# Walking the interface between a minibinder and AcpXL

The target is the bacterial acyl carrier protein AcpXL.

Target sequence: MAQQVEPQVLALLERYNPKKIEVTRETALGDDLNIDSVAAMDVVMEIEDMFEIDVPINQVADLRTVGDLVDLVRRQVEKD

Starting binder sequence: QEEEEEEEEEEEEEEEEEEEENETLEELERRMQRLWRRYKKIRKKYRENPDEDLERRLKRVARKTERVFDRYKRRKRANQ

Computed backbone of the complex, before any changes:
């Protein structure tokens, strides 16, 4: 049925939220959640598997916030 | 043993540093894509059979990818 991109991305990010901060679309992946390059690559790999999409890695390099990530995933899913 | 593969990775790292002075955005994107494919290949092996050698390789590829990400972002700003 309809894909719930934002809730699923947020649920995935909970593994990277040991401080239990409030996660919003403005939350910074690196600065607020401490997601380094390794973790970011793992997150994207899980997203590709979860939504059966291919994420352009060059667009990952420009991501700064949770909202950026959600929007990227939505665009890749909606291409079909 | 993986001695020959490890030496090849070190040699490739040196060559890439020499070439970065003239890299275009397209070349950087291709390097990021190759590193991404390599990372995913190693990550799948690690998930199936965790190993300290695989963990070291993952960290090495991730650090190399981070340097290429930084070069990509700098080049993108310079072109705009």

Every structure here is a prediction, and the effect of each swap is inferred from the modelled interface rather than measured.

## Contacts with the target's D42, A61 and S37

The starting binder is the first parent, and the first variant makes two swaps in it, R43->I and K76->R. R43, on the binder's second helix, lies against the target's D42 and M45 and forms a salt bridge with D42. K76, on the third helix, pairs with the target's D62.

Computed binding goes down, so the parent stays. R76 keeps the bridge to D62, while I43 touches only M45. The lost charge pair with D42 is the likelier cause, though neither swap is tested alone.

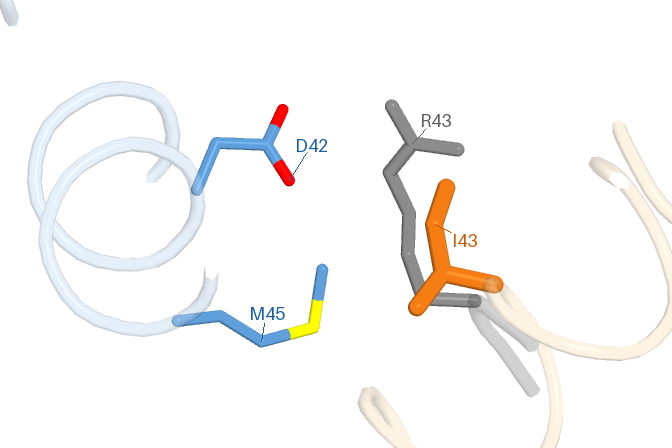
R43->I beside the target's D42 and M45, with the old side chain in gray, the new one in orange and target residues in blue. Each close-up shows one of several predicted models, with close polar atoms joined by dashes; some don't hold up in repeat predictions, and the text doesn't count them.

The next swap is K73->I, on the third helix, where the lysine only grazes the target's A61 and D62.

The modelled interaction gets weaker, and the swap is dropped. I73 does settle against the target's S37 and A61, so added contact is no guarantee of improvement. A positive charge near the acidic D62 may be useful even without a salt bridge.

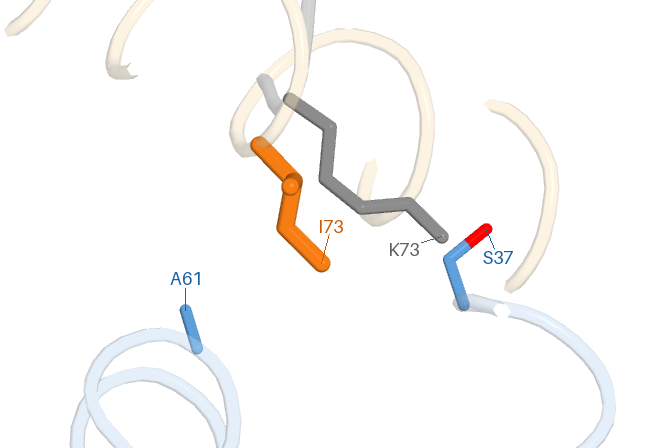
K73->I near the target's S37 and A61, with the old binder laid onto the new pose.

Y72->F and K73->E change neighboring positions on that helix. Y72 rests on the target's N58, and K73 again has only its faint contact with A61 and D62.

This variant is set aside because computed binding falls. F72 leans on A61 instead of N58, and E73 puts a negative charge close to the target's D62. The binder's E66 gains contact with the target's V38, while its M32 loses N58. Repulsion from D62 is a plausible cause, but the phenylalanine's share cannot be separated.

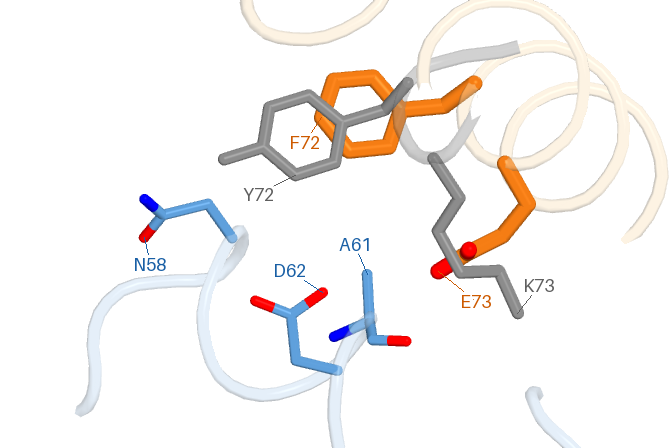
Y72->F and K73->E with the target's N58, A61 and D62.

R47->S and E66->D follow. R47, on the second helix, just brushes the target's M45. E66, on the third, sits against the target's S37 and hydrogen-bonds to it.

Computed binding holds about level, and the parent is kept. S47 has no lasting contact with the target, while D66 preserves both interactions with S37. A shorter acid apparently does the same job, and R47 seems to contribute little in this parent.

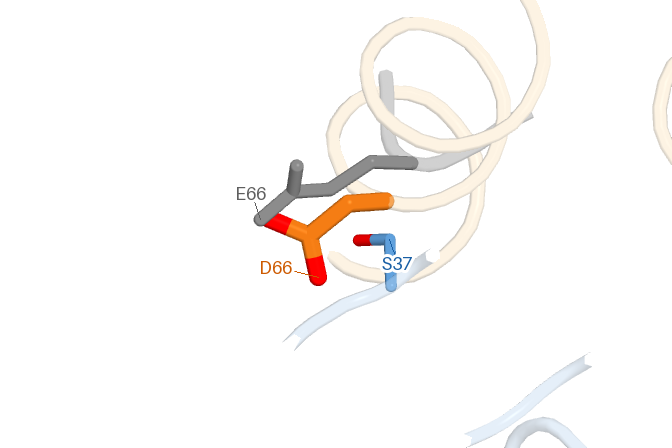
E66->D next to the target's S37.

## The surface around the target's M41, M45 and E48

The next variant combines K40->Q, K44->Q and E66->D. On the binder's second helix, K40 lies along the target's M45 and forms a salt bridge with its E48, while K44 makes no consistent contact. E66 is the partner of the target's S37.

The result is a weaker modelled interaction and no change of parent. Q40 still touches M45 but offers E48 only a hydrogen bond. Q44 stays clear of the target, and D66 holds S37 as before. Since E66->D appeared harmless in the previous variant, suspicion falls on the two lost positive charges, especially the one paired with E48.

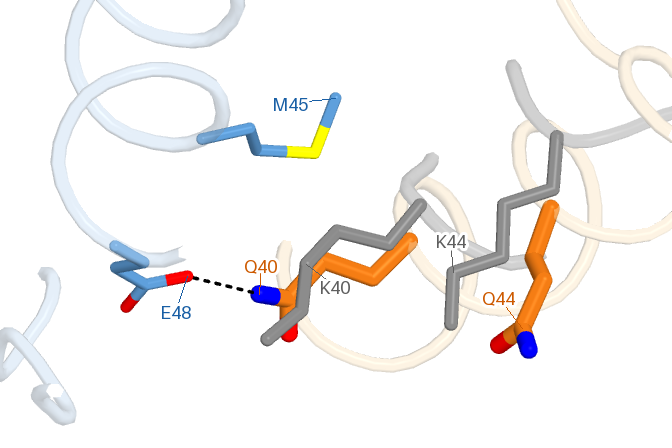
K40->Q and K44->Q with the target's M45 and E48.

W36->L alters a second-helix residue that reaches across the target's M41, V44, M45, E48 and I57.

Computed binding drops, and the tryptophan stays. The variant has no reliably predicted placement on the target, so its contacts cannot be read. Leucine is hydrophobic too, but probably too small to cover the mostly nonpolar patch that the broad indole ring spans.

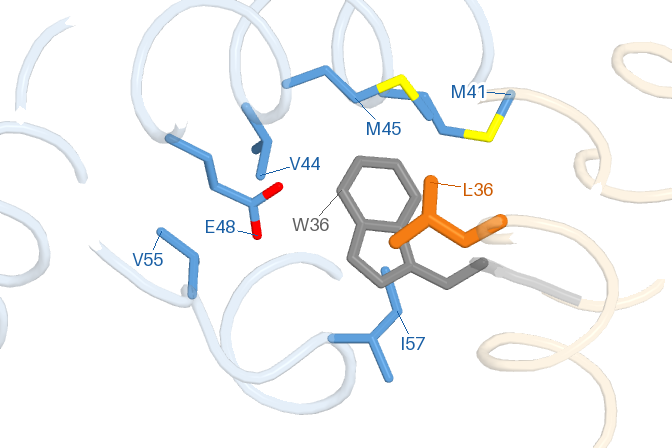
W36->L among the target's M41, V44, M45, E48, V55 and I57.

K40->E and R43->L are tried together. Both old residues flank the target's M45, with K40 bridging to its E48 and R43 to its D42.

The modelled interaction gets far weaker, and the variant is discarded. Its position on the target is uncertain, so any explanation rests on the parent's structure. There, the swaps would remove two salt bridges and point an acid at E48, a poor match for this negatively charged surface.

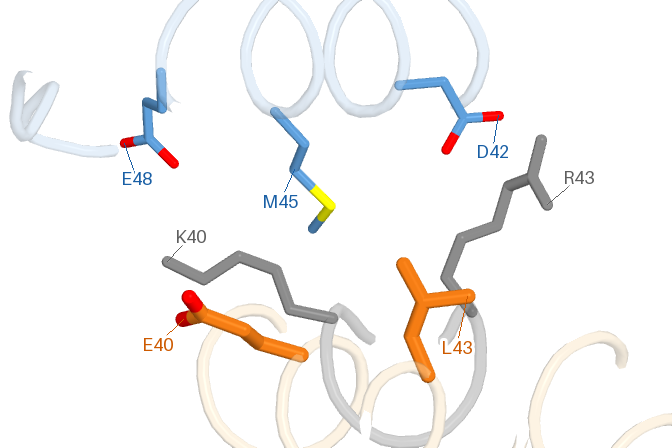
K40->E and R43->L with the target's D42, M45 and E48.

Y39->F and R43->K also lie on the second helix. Y39 contacts the target's M41 and D42 and hydrogen-bonds to D42, the same aspartate that R43 pairs with.

Computed binding goes up, and this variant becomes the parent. F39 keeps M41 but gives up D42, while K43 retains the salt bridge to D42 and the contact with M45. The tyrosine's hydrogen bond is evidently dispensable here. A wholly nonpolar ring may suit the methionine, leaving lysine to handle the charge, but either swap could account for the gain.

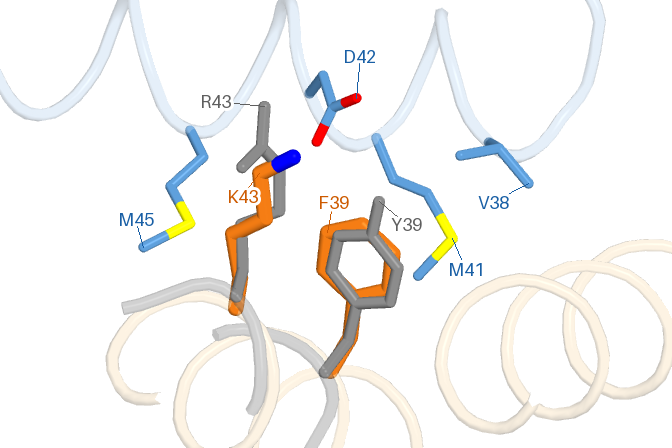
Y39->F and R43->K with the target's V38, M41, D42 and M45.

## From the target's A61 across to V38 and I57

K73->I is tried on the new parent, where the lysine still skims the target's A61 and D62.

The modelled interaction weakens again, and K73 is retained. This time I73 contacts only A61. The same result in two backgrounds supports the idea that this position, near D62, prefers a positive charge to a branched hydrocarbon.

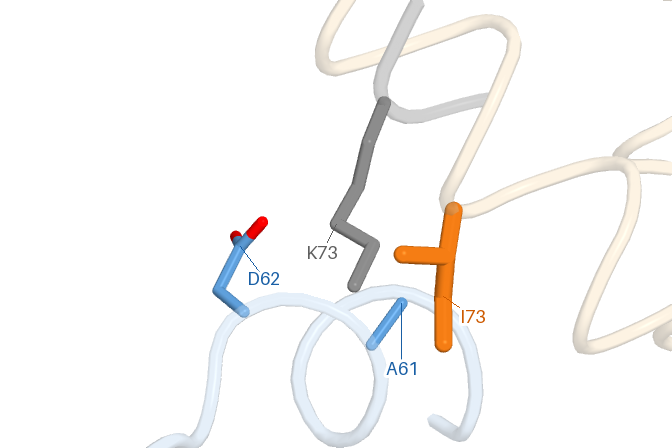
K73->I beside the target's A61 and D62.

W36->N, K40->H and A62->F touch both contacting helices. W36 covers the target's patch around M41 and I57, K40 meets its M45 and E48, and the binder's A62 sits against the target's S37 and V38.

Computed binding falls steeply, no trustworthy pose emerges, and the parent stands. Asparagine is small and polar where a large ring used to be, histidine is mostly uncharged at neutral pH, and phenylalanine may crowd the alanine's space. Any of these could contribute, though the earlier leucine result makes losing W36 a strong suspect.

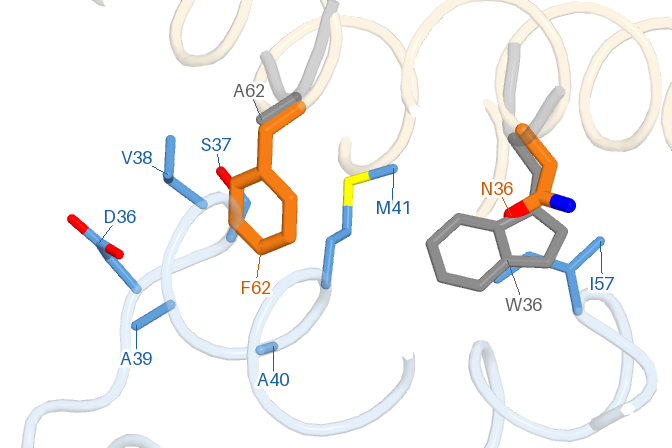
W36->N and A62->F laid onto the parent's pose, near target residues including S37, V38, M41 and I57.

M32->W enlarges a second-helix residue that rests against the target's N58.

Computed binding goes down, so methionine remains. W32 contacts the target's I57 instead of N58, and the binder's A62 loses the target's S37. A rigid, bulky ring may fit this spot less easily than a flexible chain and nudge the binder out of position.

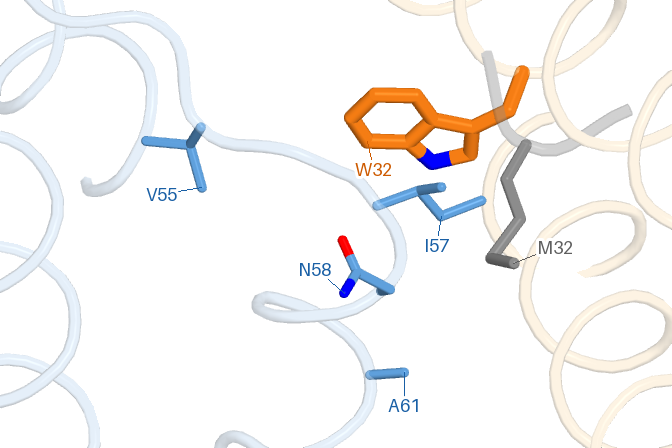
M32->W with the target's V55, I57, N58 and A61.

E66->A shortens the third-helix glutamate, which in this parent touches the target's S37 without a hydrogen bond.

The modelled interaction gets stronger, and A66 is carried forward. Alanine still touches S37, and the contacts around it rearrange. The binder's F69 now reaches S37, its D70 hydrogen-bonds to that serine, and its M32 gains the target's I57, while its A62 draws away from S37 and V38. Aspartate, tried earlier, kept the charge and brought no evident benefit. Shedding charge and bulk together may let the helix sit better against an acidic target.

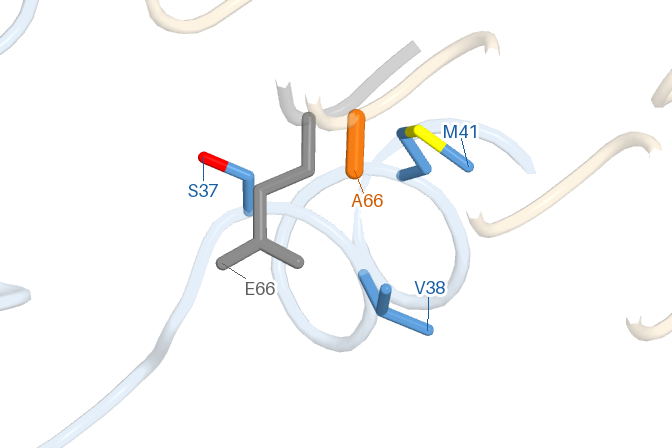
E66->A near the target's S37, V38 and M41, with the old binder laid onto the new pose.

The next variant carries E2->N, A62->T and Y72->F. E2, on the binder's first helix, has no steady partner on the target. A62 now only brushes the target's V38 and M41, and Y72 lies against its N58 and A61.

Up goes computed binding, and all three swaps pass into the parent. T62 makes proper contact with V38, F72 keeps both of the tyrosine's partners, and N2 remains out of contact. Threonine may fill a small gap, although no swap is isolated. Y72->F is at least tolerated here, which points toward K73->E as the trouble in their earlier pairing.

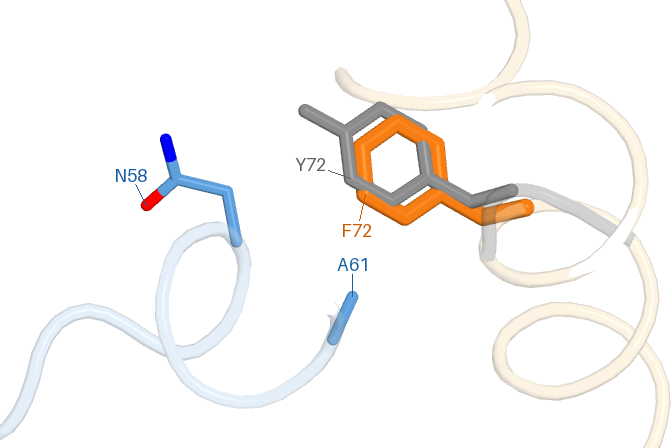
Y72->F against the target's N58 and A61.

T62->V and K73->N both fall on the third helix. T62 touches the target's V38, and K73 now rests against its A61.

The modelled interaction becomes much weaker, and neither swap is kept. V62 contacts both V38 and M41, N73 still meets A61, and the binder's F39 gains the target's M45. However, the binder's R77 now comes close to the target's R64, a like charge. That repulsion and the loss of K73 may both matter, as might the missing threonine hydroxyl, but the contacts do not readily explain so large a drop.

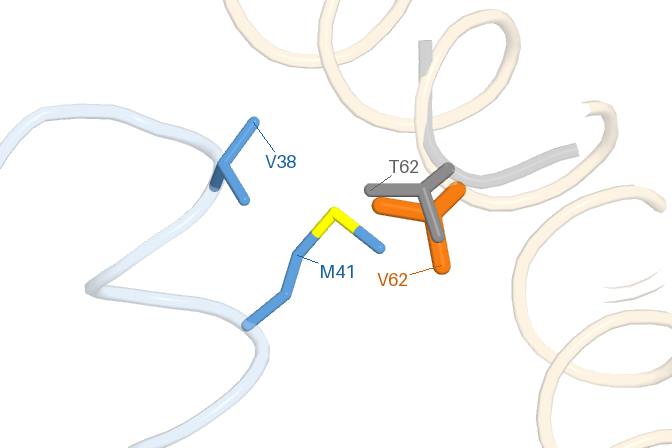
T62->V with the target's V38 and M41.

## The binder's first helix and the target's I57 to D62

E10->D shortens a first-helix glutamate that has no regular contact with the target.

Computed binding is essentially unchanged, and so the parent stays. D10 makes no contact either, as expected of a swap that preserves charge away from the interface.

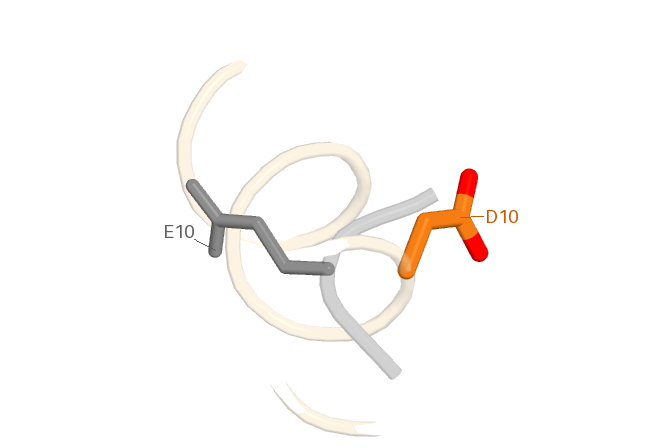
E10->D, with no target residue close enough to be drawn.

E10->D returns alongside Q33->I and E48->R, both on the binder's second helix. Q33 lightly touches the target's I57 and N58, while the binder's E10 and E48 have no stable contacts.

The modelled interaction is about as strong as before, and the variant is not adopted. I33 only grazes I57, and neither D10 nor R48 engages the target. Extra positive charge or hydrophobicity seems to offer little when it has no partner within easy reach.

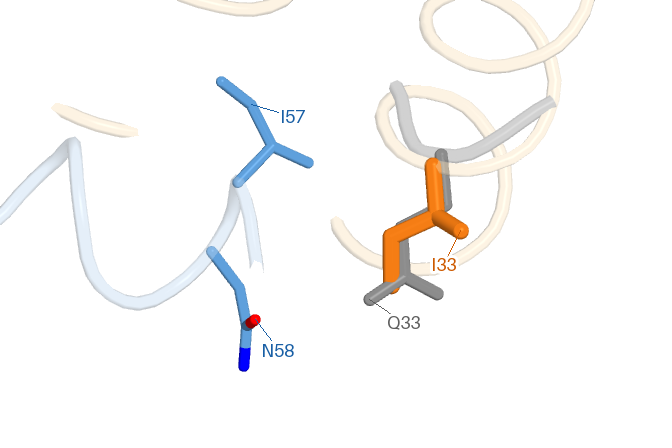
Q33->I near the target's I57 and N58.

M32->L replaces a side chain that in this parent contacts both the target's I57 and N58.

There is no real change in computed binding, and M32 stays. L32 keeps I57 but loses N58, and the binder's K76 no longer nestles against the target's D62. Taken with the tryptophan result, this suggests that a medium-sized nonpolar residue is enough here.

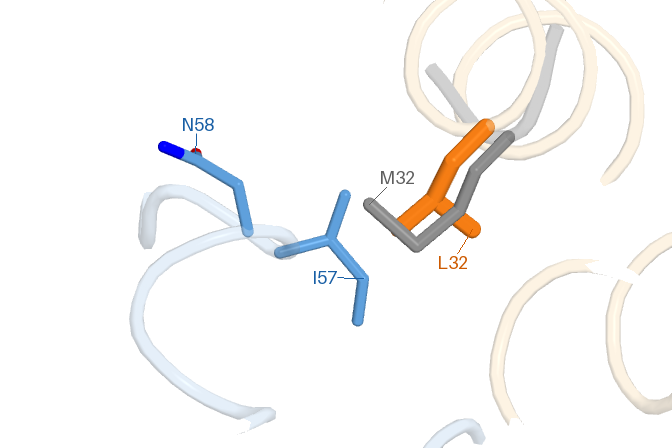
M32->L with the target's I57 and N58.

R47->W, F69->D and K76->W come next. In this parent, R47 forms a salt bridge with the target's D49. F69, on the third helix, sits among the target's S37, I57, V60 and A61, and K76 lies against its D62 and pairs with it.

Computed binding goes down sharply, leaving the parent in place and the variant without a dependable pose. The swaps would remove two salt bridges and put a carboxylate into a largely hydrophobic site. Burying that charge is probably costly, but the damage cannot be apportioned among the three.

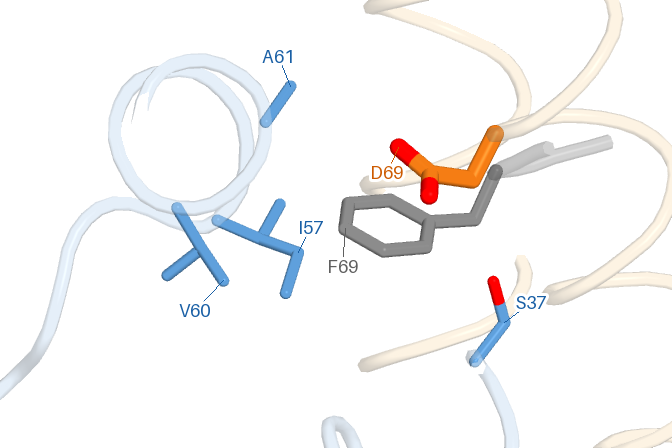
F69->D laid onto the parent's pose, among the target's S37, I57, V60 and A61.

E6->G, on the binder's first helix, is paired with K45->R, on its second. Neither old residue makes steady contact with the target.

The modelled interaction neither strengthens nor weakens appreciably, and the parent is retained. Both new residues also stay off the target. Glycine tends to destabilize helices, but no cost shows at this interface.

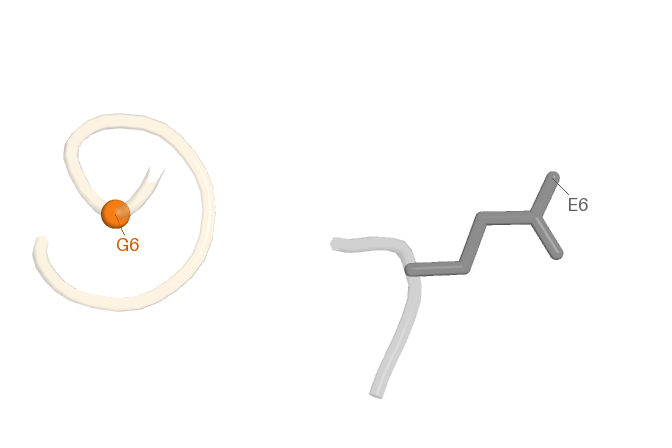
E6->G with the old binder laid onto the new pose, and no target residue near enough to be drawn.

## The interface as a whole

The best design overall carries E2->N, Y39->F, R43->K, A62->T, E66->A and Y72->F. Its computed binding is far stronger than the starting binder's, and its interface is predicted with confidence.

Final binder sequence: QNEEEEEEEEEEEEEEEEEEENETLEELERRMQRLWRRFKKIKKKYRENPDEDLERRLKRVTRKTARVFDRFKRRKRANQ

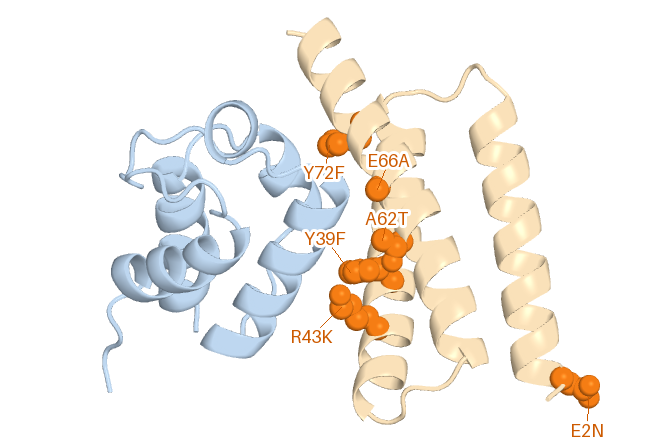
The whole final complex, with the target in pale blue, the binder in pale orange and side chains that differ from the start as orange spheres.

The predictions favor a hydrophobic center built from the binder's second and third helices. Position 36 wants a large aromatic ring over the target's M41, V44, M45 and I57. F39 and T65 also cover M41, F69 occupies the site by I57, V60 and A61, and F72 rests on N58 and A61. Position 32 accepts methionine or leucine against the target's I57.

Around that center, the models favor positive side chains facing the target's acids: K40 with E48, K43 with D42, and K76 with D62. R47 also pairs with the target's D49, though its value is less certain. Lysine is preferred at 73, where every variant that replaces it lowers computed binding. Near the target's S37 and V38, the favored arrangement is a small, uncharged residue at 66 and threonine at 62, with the binder's D70 hydrogen-bonding to S37.

The predictions argue against shrinking W36, putting a bulky ring at 32, or trading salt bridges for nonpolar contact. They also disfavor variants that put an acid in place of F69 or next to the target's E48 or D62, although those swaps are only tested in combination.